User: What surface of small ribosomal subunit protein uS15 does this nanobody cover?
Target: MPITKEEKQKVIQEFARFPGDTGSTEVQVALLTLRINRLSEHLKVHKKDHHSHRGLLMMVGQRRRLLRYLQREDPERYRALIEKLGIRG
Starting nanobody: QVQLVESGGGLVQAGGSLRLSCGASGTTLSSNVVGWYRQASGKQRELVASIAVLNNTKYADSVKGRFTISRDNAKNTVYLQMNSLKPEDTAVYYCKATPFRGVGKTIYWGQGTQVTVSS

Reply: It covers a mostly helical patch, where the target's hydrophobic F15, A30 and L85 lie among charged and polar residues such as E14, N37, E83 and K84. The nanobody's CDR2 meets the hydrophobic part, while CDR1 and CDR3 reach the charges. Numbering is sequential along each chain rather than by an antibody scheme. All structures here are models, and the binding effects are predicted from their interfaces, not measured.

User: Taking the starting nanobody as the template, what does L54S in CDR2 do?

Reply: This variant is expected to be a much weaker binder. The binder's L54 rests against the target's F15, A30, T33 and L85, with a backbone hydrogen bond to N37. With serine, no reliable pose emerges, probably because such a small, polar side chain cannot replace that hydrophobic contact.

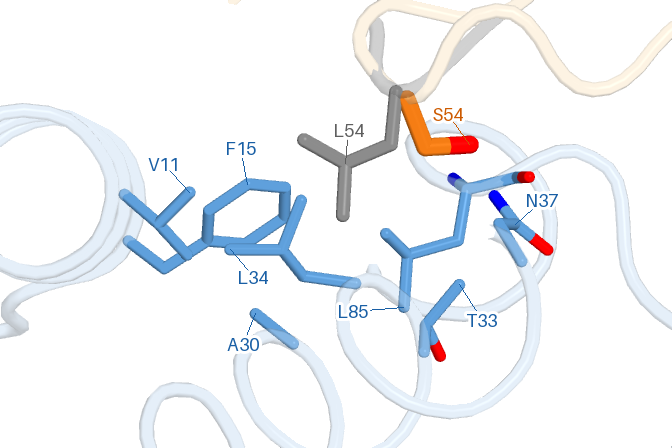
L54S overlaid on the template's pose near target F15, A30, T33 and L85, with the old side chain gray, the new one orange and target residues blue. Dashes in these pictures mark polar contacts in a single prediction; the text goes by what most predictions agree on, which may be fewer bonds.

User: What about V103T in CDR3?

Reply: A much stronger binder is expected, and it becomes the template. Valine makes no consistent contact, whereas threonine lies against the target's E76, R77 and A80, and the binder's K105 adds packing with E83. A hydroxyl may suit these charged surroundings, though no hydrogen bond appears to support that idea.

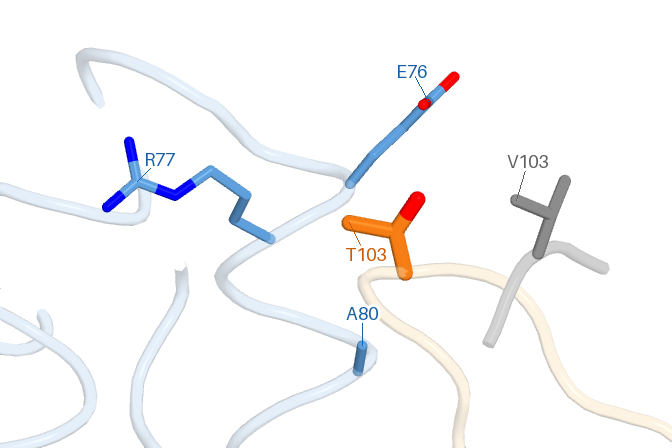
V103T beside target E76, R77 and A80, with the earlier binder superimposed.

User: How does A52I in CDR2 fare?

Reply: It is expected to bind far more weakly. Alanine sits against the target's L85, but the isoleucine variant has no dependable placement. The space probably cannot take a larger, branched side chain.

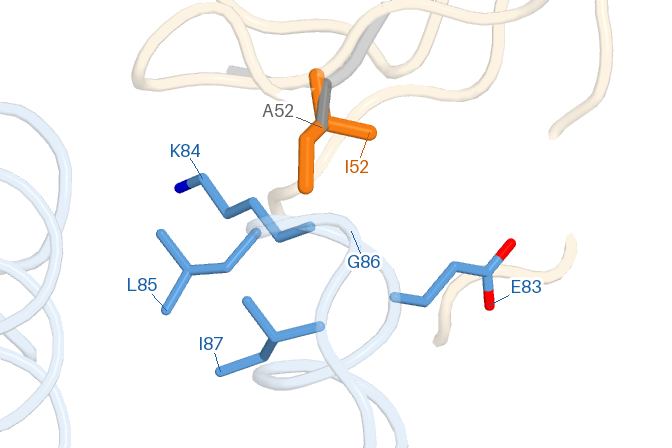
A52I overlaid on the template's pose near target K84, L85 and G86.

User: And S31K in CDR1?

Reply: Expect a much weaker binder. Serine hydrogen-bonds to the target's E14, while lysine only grazes it despite the opposite charge. The binder's V53, F100 and T103 also lose contact with E14, A80 and R77, respectively. Lysine seems to give up a polar bond without supplying another.

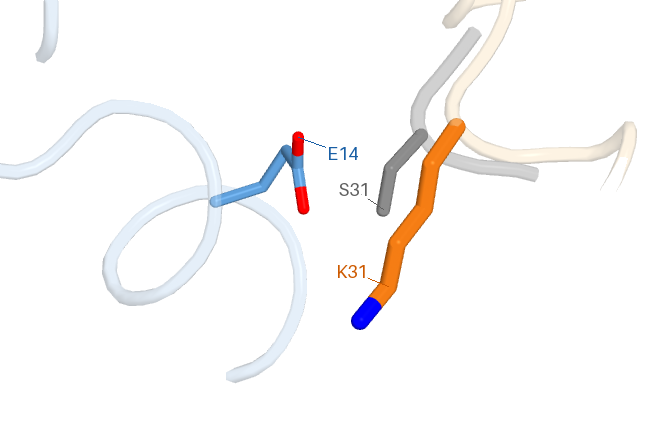
S31K beside target E14.

User: What happens with L54Q?

Reply: Predicted binding is far weaker. Glutamine hydrogen-bonds to the backbone of the target's A30 and L34 and touches T33, L34 and L85, but leucine's contact with F15 and bond to N37 disappear. The binder's K105 also stops packing against E83. New polar bonds apparently cannot repay the lost hydrophobic fit.

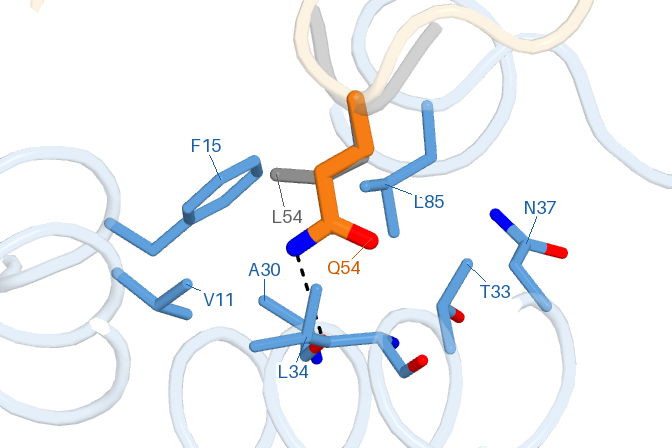
L54Q among target F15, A30, T33, L34, N37 and L85.

User: What does A52P+L54A+T98L give?

Reply: The combination is expected to be a much weaker binder, and its pose is uncertain. Proline constrains CDR2 where alanine meets the target's L85, L54A trims a hydrophobic anchor, and T98L changes a CDR3 residue with no stable contact. The CDR2 edits are plausible causes, but their effects cannot be separated.

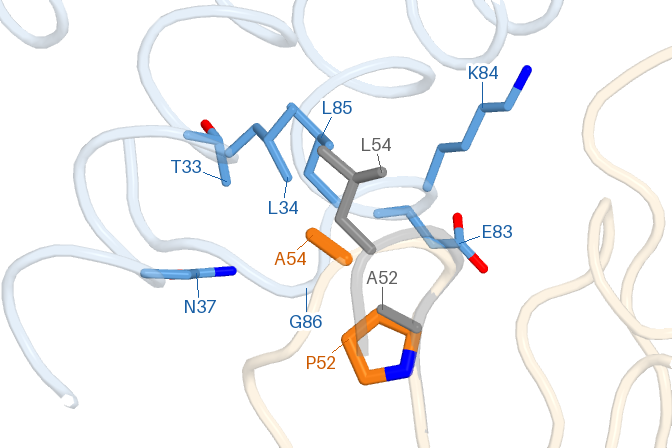
A52P and L54A overlaid on the template's pose near target T33, N37 and L85.

User: How about V53Y in CDR2?

Reply: A weaker binder is expected. Valine touches the target's E14, F15 and K84. Tyrosine keeps the backbone bond to K84, but packs against F15, T33 and L85 in a shifted pose. Despite some new contacts nearby, the binder's S31 loses its bond to E14, and L54 leaves F15 and A30. The large ring seems to displace its neighbours.

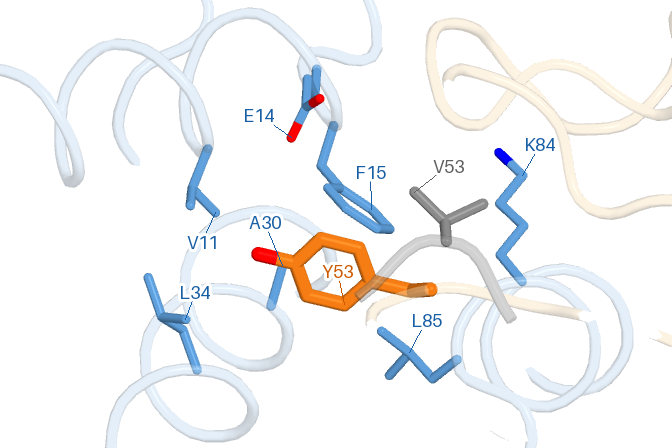
V53Y near target E14, F15, K84 and L85.

User: What is the effect of P99R in CDR3?

Reply: This one is expected to be a stronger binder and takes over as the template. Proline has no lasting contact, and arginine just brushes the target's E14, while the binder's K105 loses its packing with E83. Charge attraction or a freer loop may help, but the contacts alone do not explain the gain.

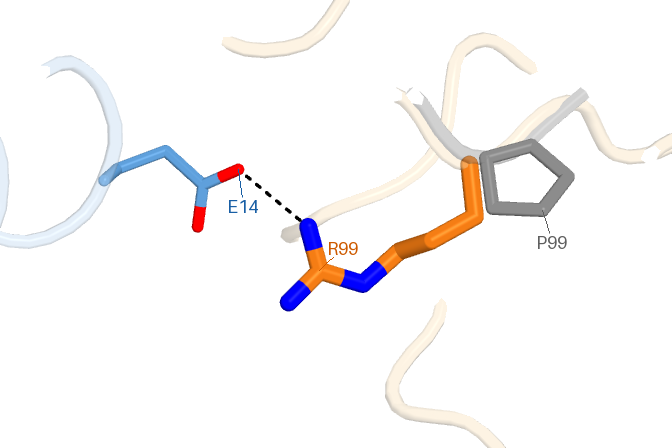
P99R beside target E14.

User: And F100L, next door?

Reply: Predicted binding is about the same, so the template stays. Phenylalanine lies across the target's A80, E83 and K84. Leucine keeps the latter two and adds a backbone hydrogen bond to K84, while the binder's V53 loses E14 and L54 loses F15. The aromatic ring appears dispensable.

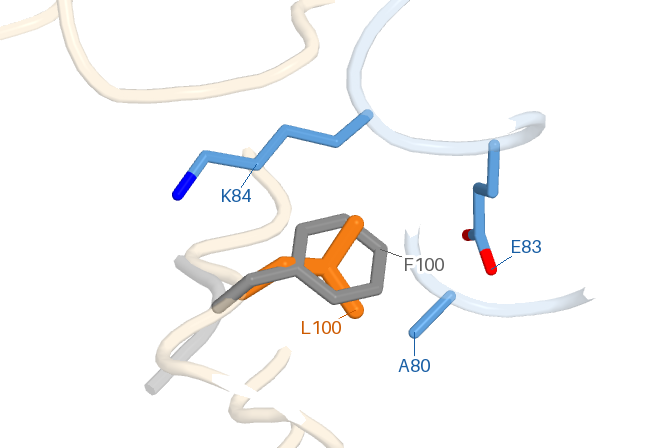
F100L beside target A80, E83 and K84.

User: How does S31Y+N56Y+F100P turn out?

Reply: It is expected to be a far weaker binder, with no trustworthy pose. The tyrosines replace the binder's S31 and N56, which hydrogen-bond to the target's E14 and N37, and N56 also touches G86. Proline replaces the ring lying against E83 and K84. Crowding or backbone strain could be responsible, but no single edit can be blamed.

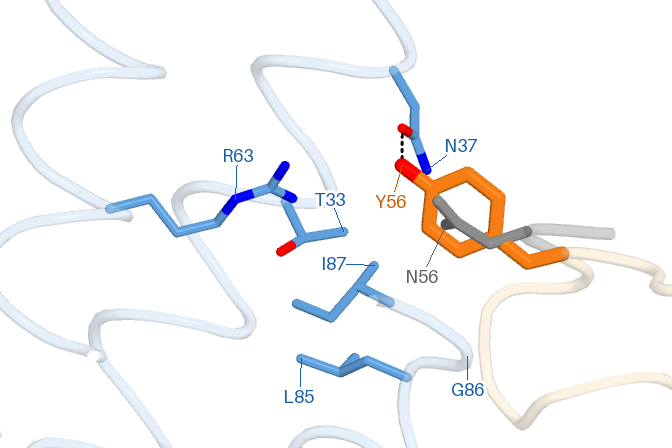
N56Y near target N37, L85 and G86.

User: What does S31R do?

Reply: An equally strong binder is expected, roughly, and the template is unchanged. Serine's hydrogen bond gives way to packing and a salt bridge with the target's E14, which the binder's V53 no longer touches. Arginine's broad charged tip seems to engage E14 where lysine does not, making this an even trade.

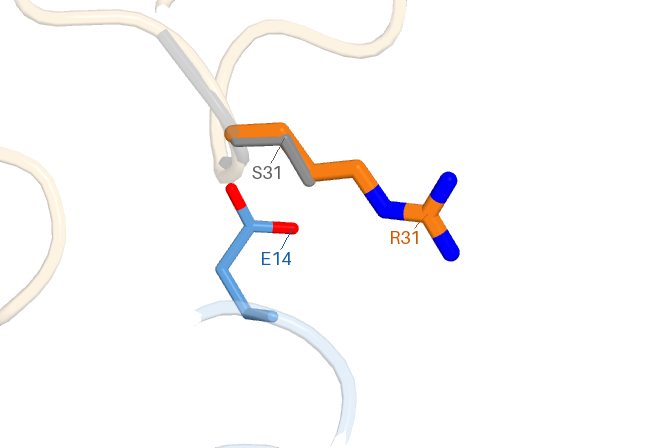
S31R beside target E14.

User: What about V53L+R99I+T103R?

Reply: This variant is expected to bind much more weakly. The binder's L53 keeps valine's contacts, though L54 loses the target's F15. I99 gives up arginine's light touch on E14. R103 replaces threonine's contacts with E76 and R77 by an approach to the target's R17, another positive charge. Repulsion may contribute, but it is not isolated.

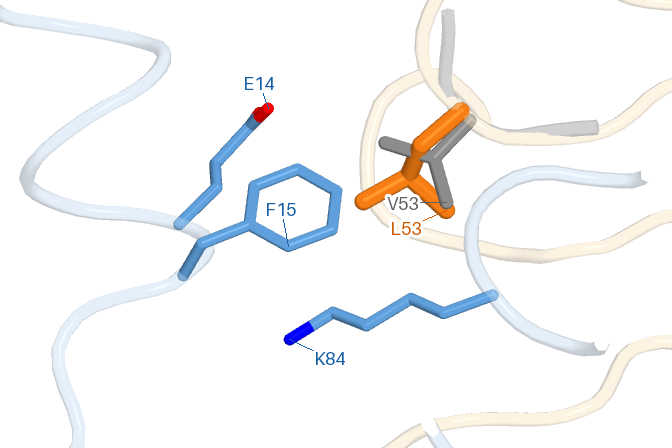
V53L beside target E14, F15 and K84.

User: And S31R+N55G+F100L?

Reply: Together they are expected to make a stronger binder, which becomes the template. R31 forms its salt bridge with the target's E14, L100 adds its backbone bond to K84, and V53 loses E14. Position 55 in CDR2 makes no regular contact before or after. Since S31R and F100L are each about neutral alone, the gain may come from glycine's flexibility or from the combination.

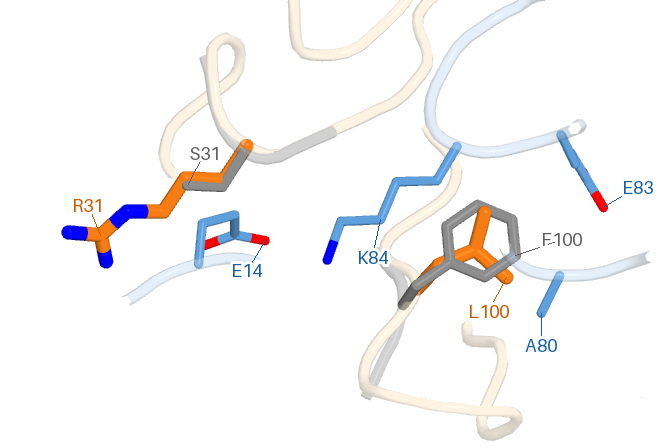
S31R and F100L with target E14, A80, E83 and K84.

User: What comes of R31P+V33L+L54F?

Reply: A far weaker binder is the prediction. Proline still touches the target's E14 but cannot form a salt bridge, and position 33 in CDR1 trades K84 for E83. F54 keeps leucine's contacts and adds V11, yet the binder's V53 loses F15 and K58 loses G86. The missing salt bridge and added bulk may both matter.

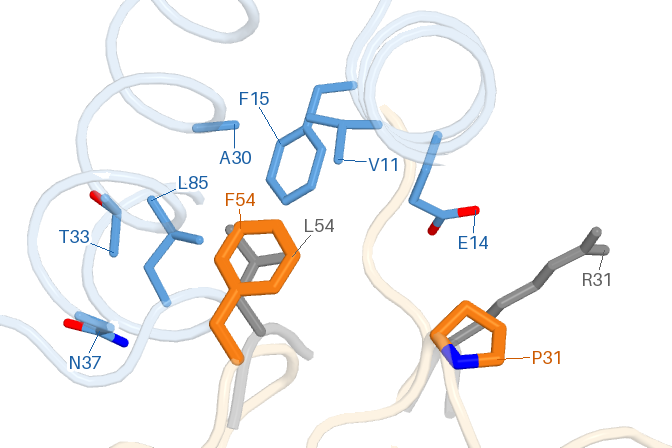
R31P and L54F near target V11, E14, F15, A30 and L85.

User: How does A52E compare?

Reply: It is expected to be a much weaker binder. Glutamate extends alanine's contact with the target's L85 to K84 and G86, without forming a salt bridge. The binder's N56 gains a bond to L85's backbone but leaves G86, L54 loses L34, and R31 loses its salt bridge with E14. As with isoleucine, the site seems too tight, and an unpaired charge may add to the cost.

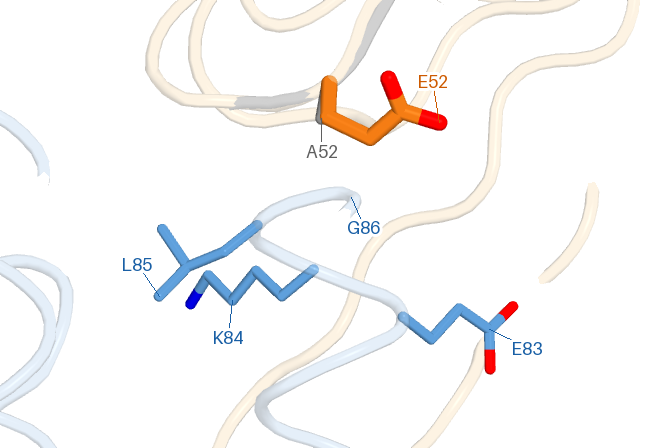
A52E beside target K84, L85 and G86.

User: What about T103V?

Reply: It should bind about as strongly, so threonine stays. Valine now touches the target's E76 and R77 just as threonine does. The hydroxyl therefore seems unnecessary in this template, and the large earlier gain from V103T may depend on the surrounding sequence and how it positions CDR3.

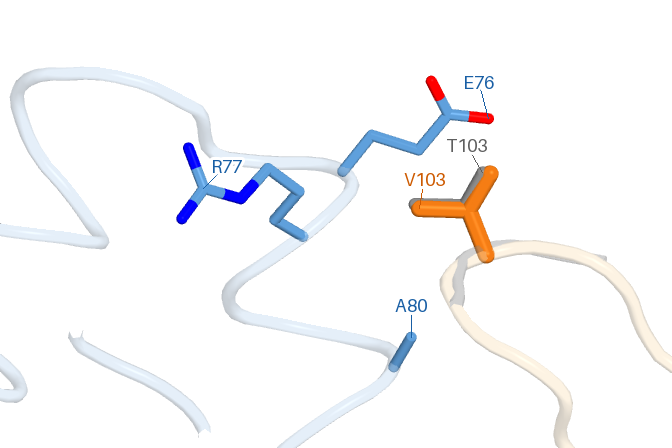
T103V beside target E76, R77 and A80.

User: Which design is best overall?

Reply: The template carrying S31R+N55G+P99R+F100L+V103T is expected to be a much stronger binder than the start, and its interface is modelled with confidence.
Final nanobody: QVQLVESGGGLVQAGGSLRLSCGASGTTLSRNVVGWYRQASGKQRELVASIAVLGNTKYADSVKGRFTISRDNAKNTVYLQMNSLKPEDTAVYYCKATRLRGTGKTIYWGQGTQVTVSS

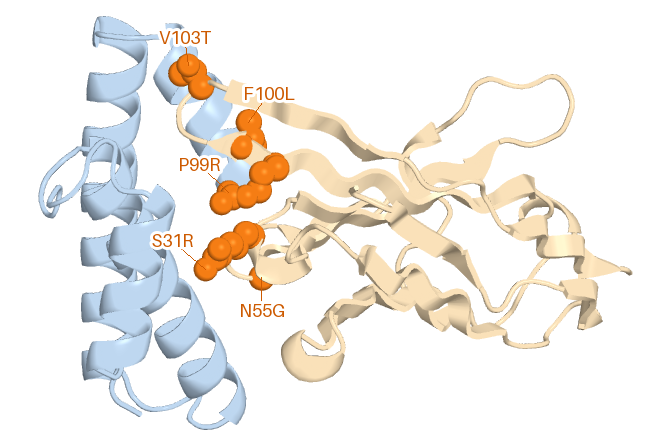
The final complex, with the target pale blue, the binder pale orange and the side chains that differ from the start as orange spheres.

User: What does this target want from a binder?

Reply: The predictions favor a closely fitted hydrophobic CDR2. That means a small alanine at 52 against the target's L85, a compact valine at 53 against F15 and K84, and leucine at 54 against F15, A30, T33, L34 and L85. The binder's N56 adds a hydrogen bond to N37.

Around this core, they favor polar partners for the target's acidic residues. Serine or arginine works at 31, and in the final model R31 and R99 both pair with E14, although R99 also nears the target's positive K84. The binder's K105 pairs with E83. Leucine or phenylalanine at 100 covers E83 and K84, and threonine at 103 meets E76 and R77, with valine comparable in the final setting.

The predictions argue against bulk or charge at 52, tyrosine at 53, polar replacements at 54 and lysine at 31. Added contacts are of doubtful value when they pull neighbouring residues off the target.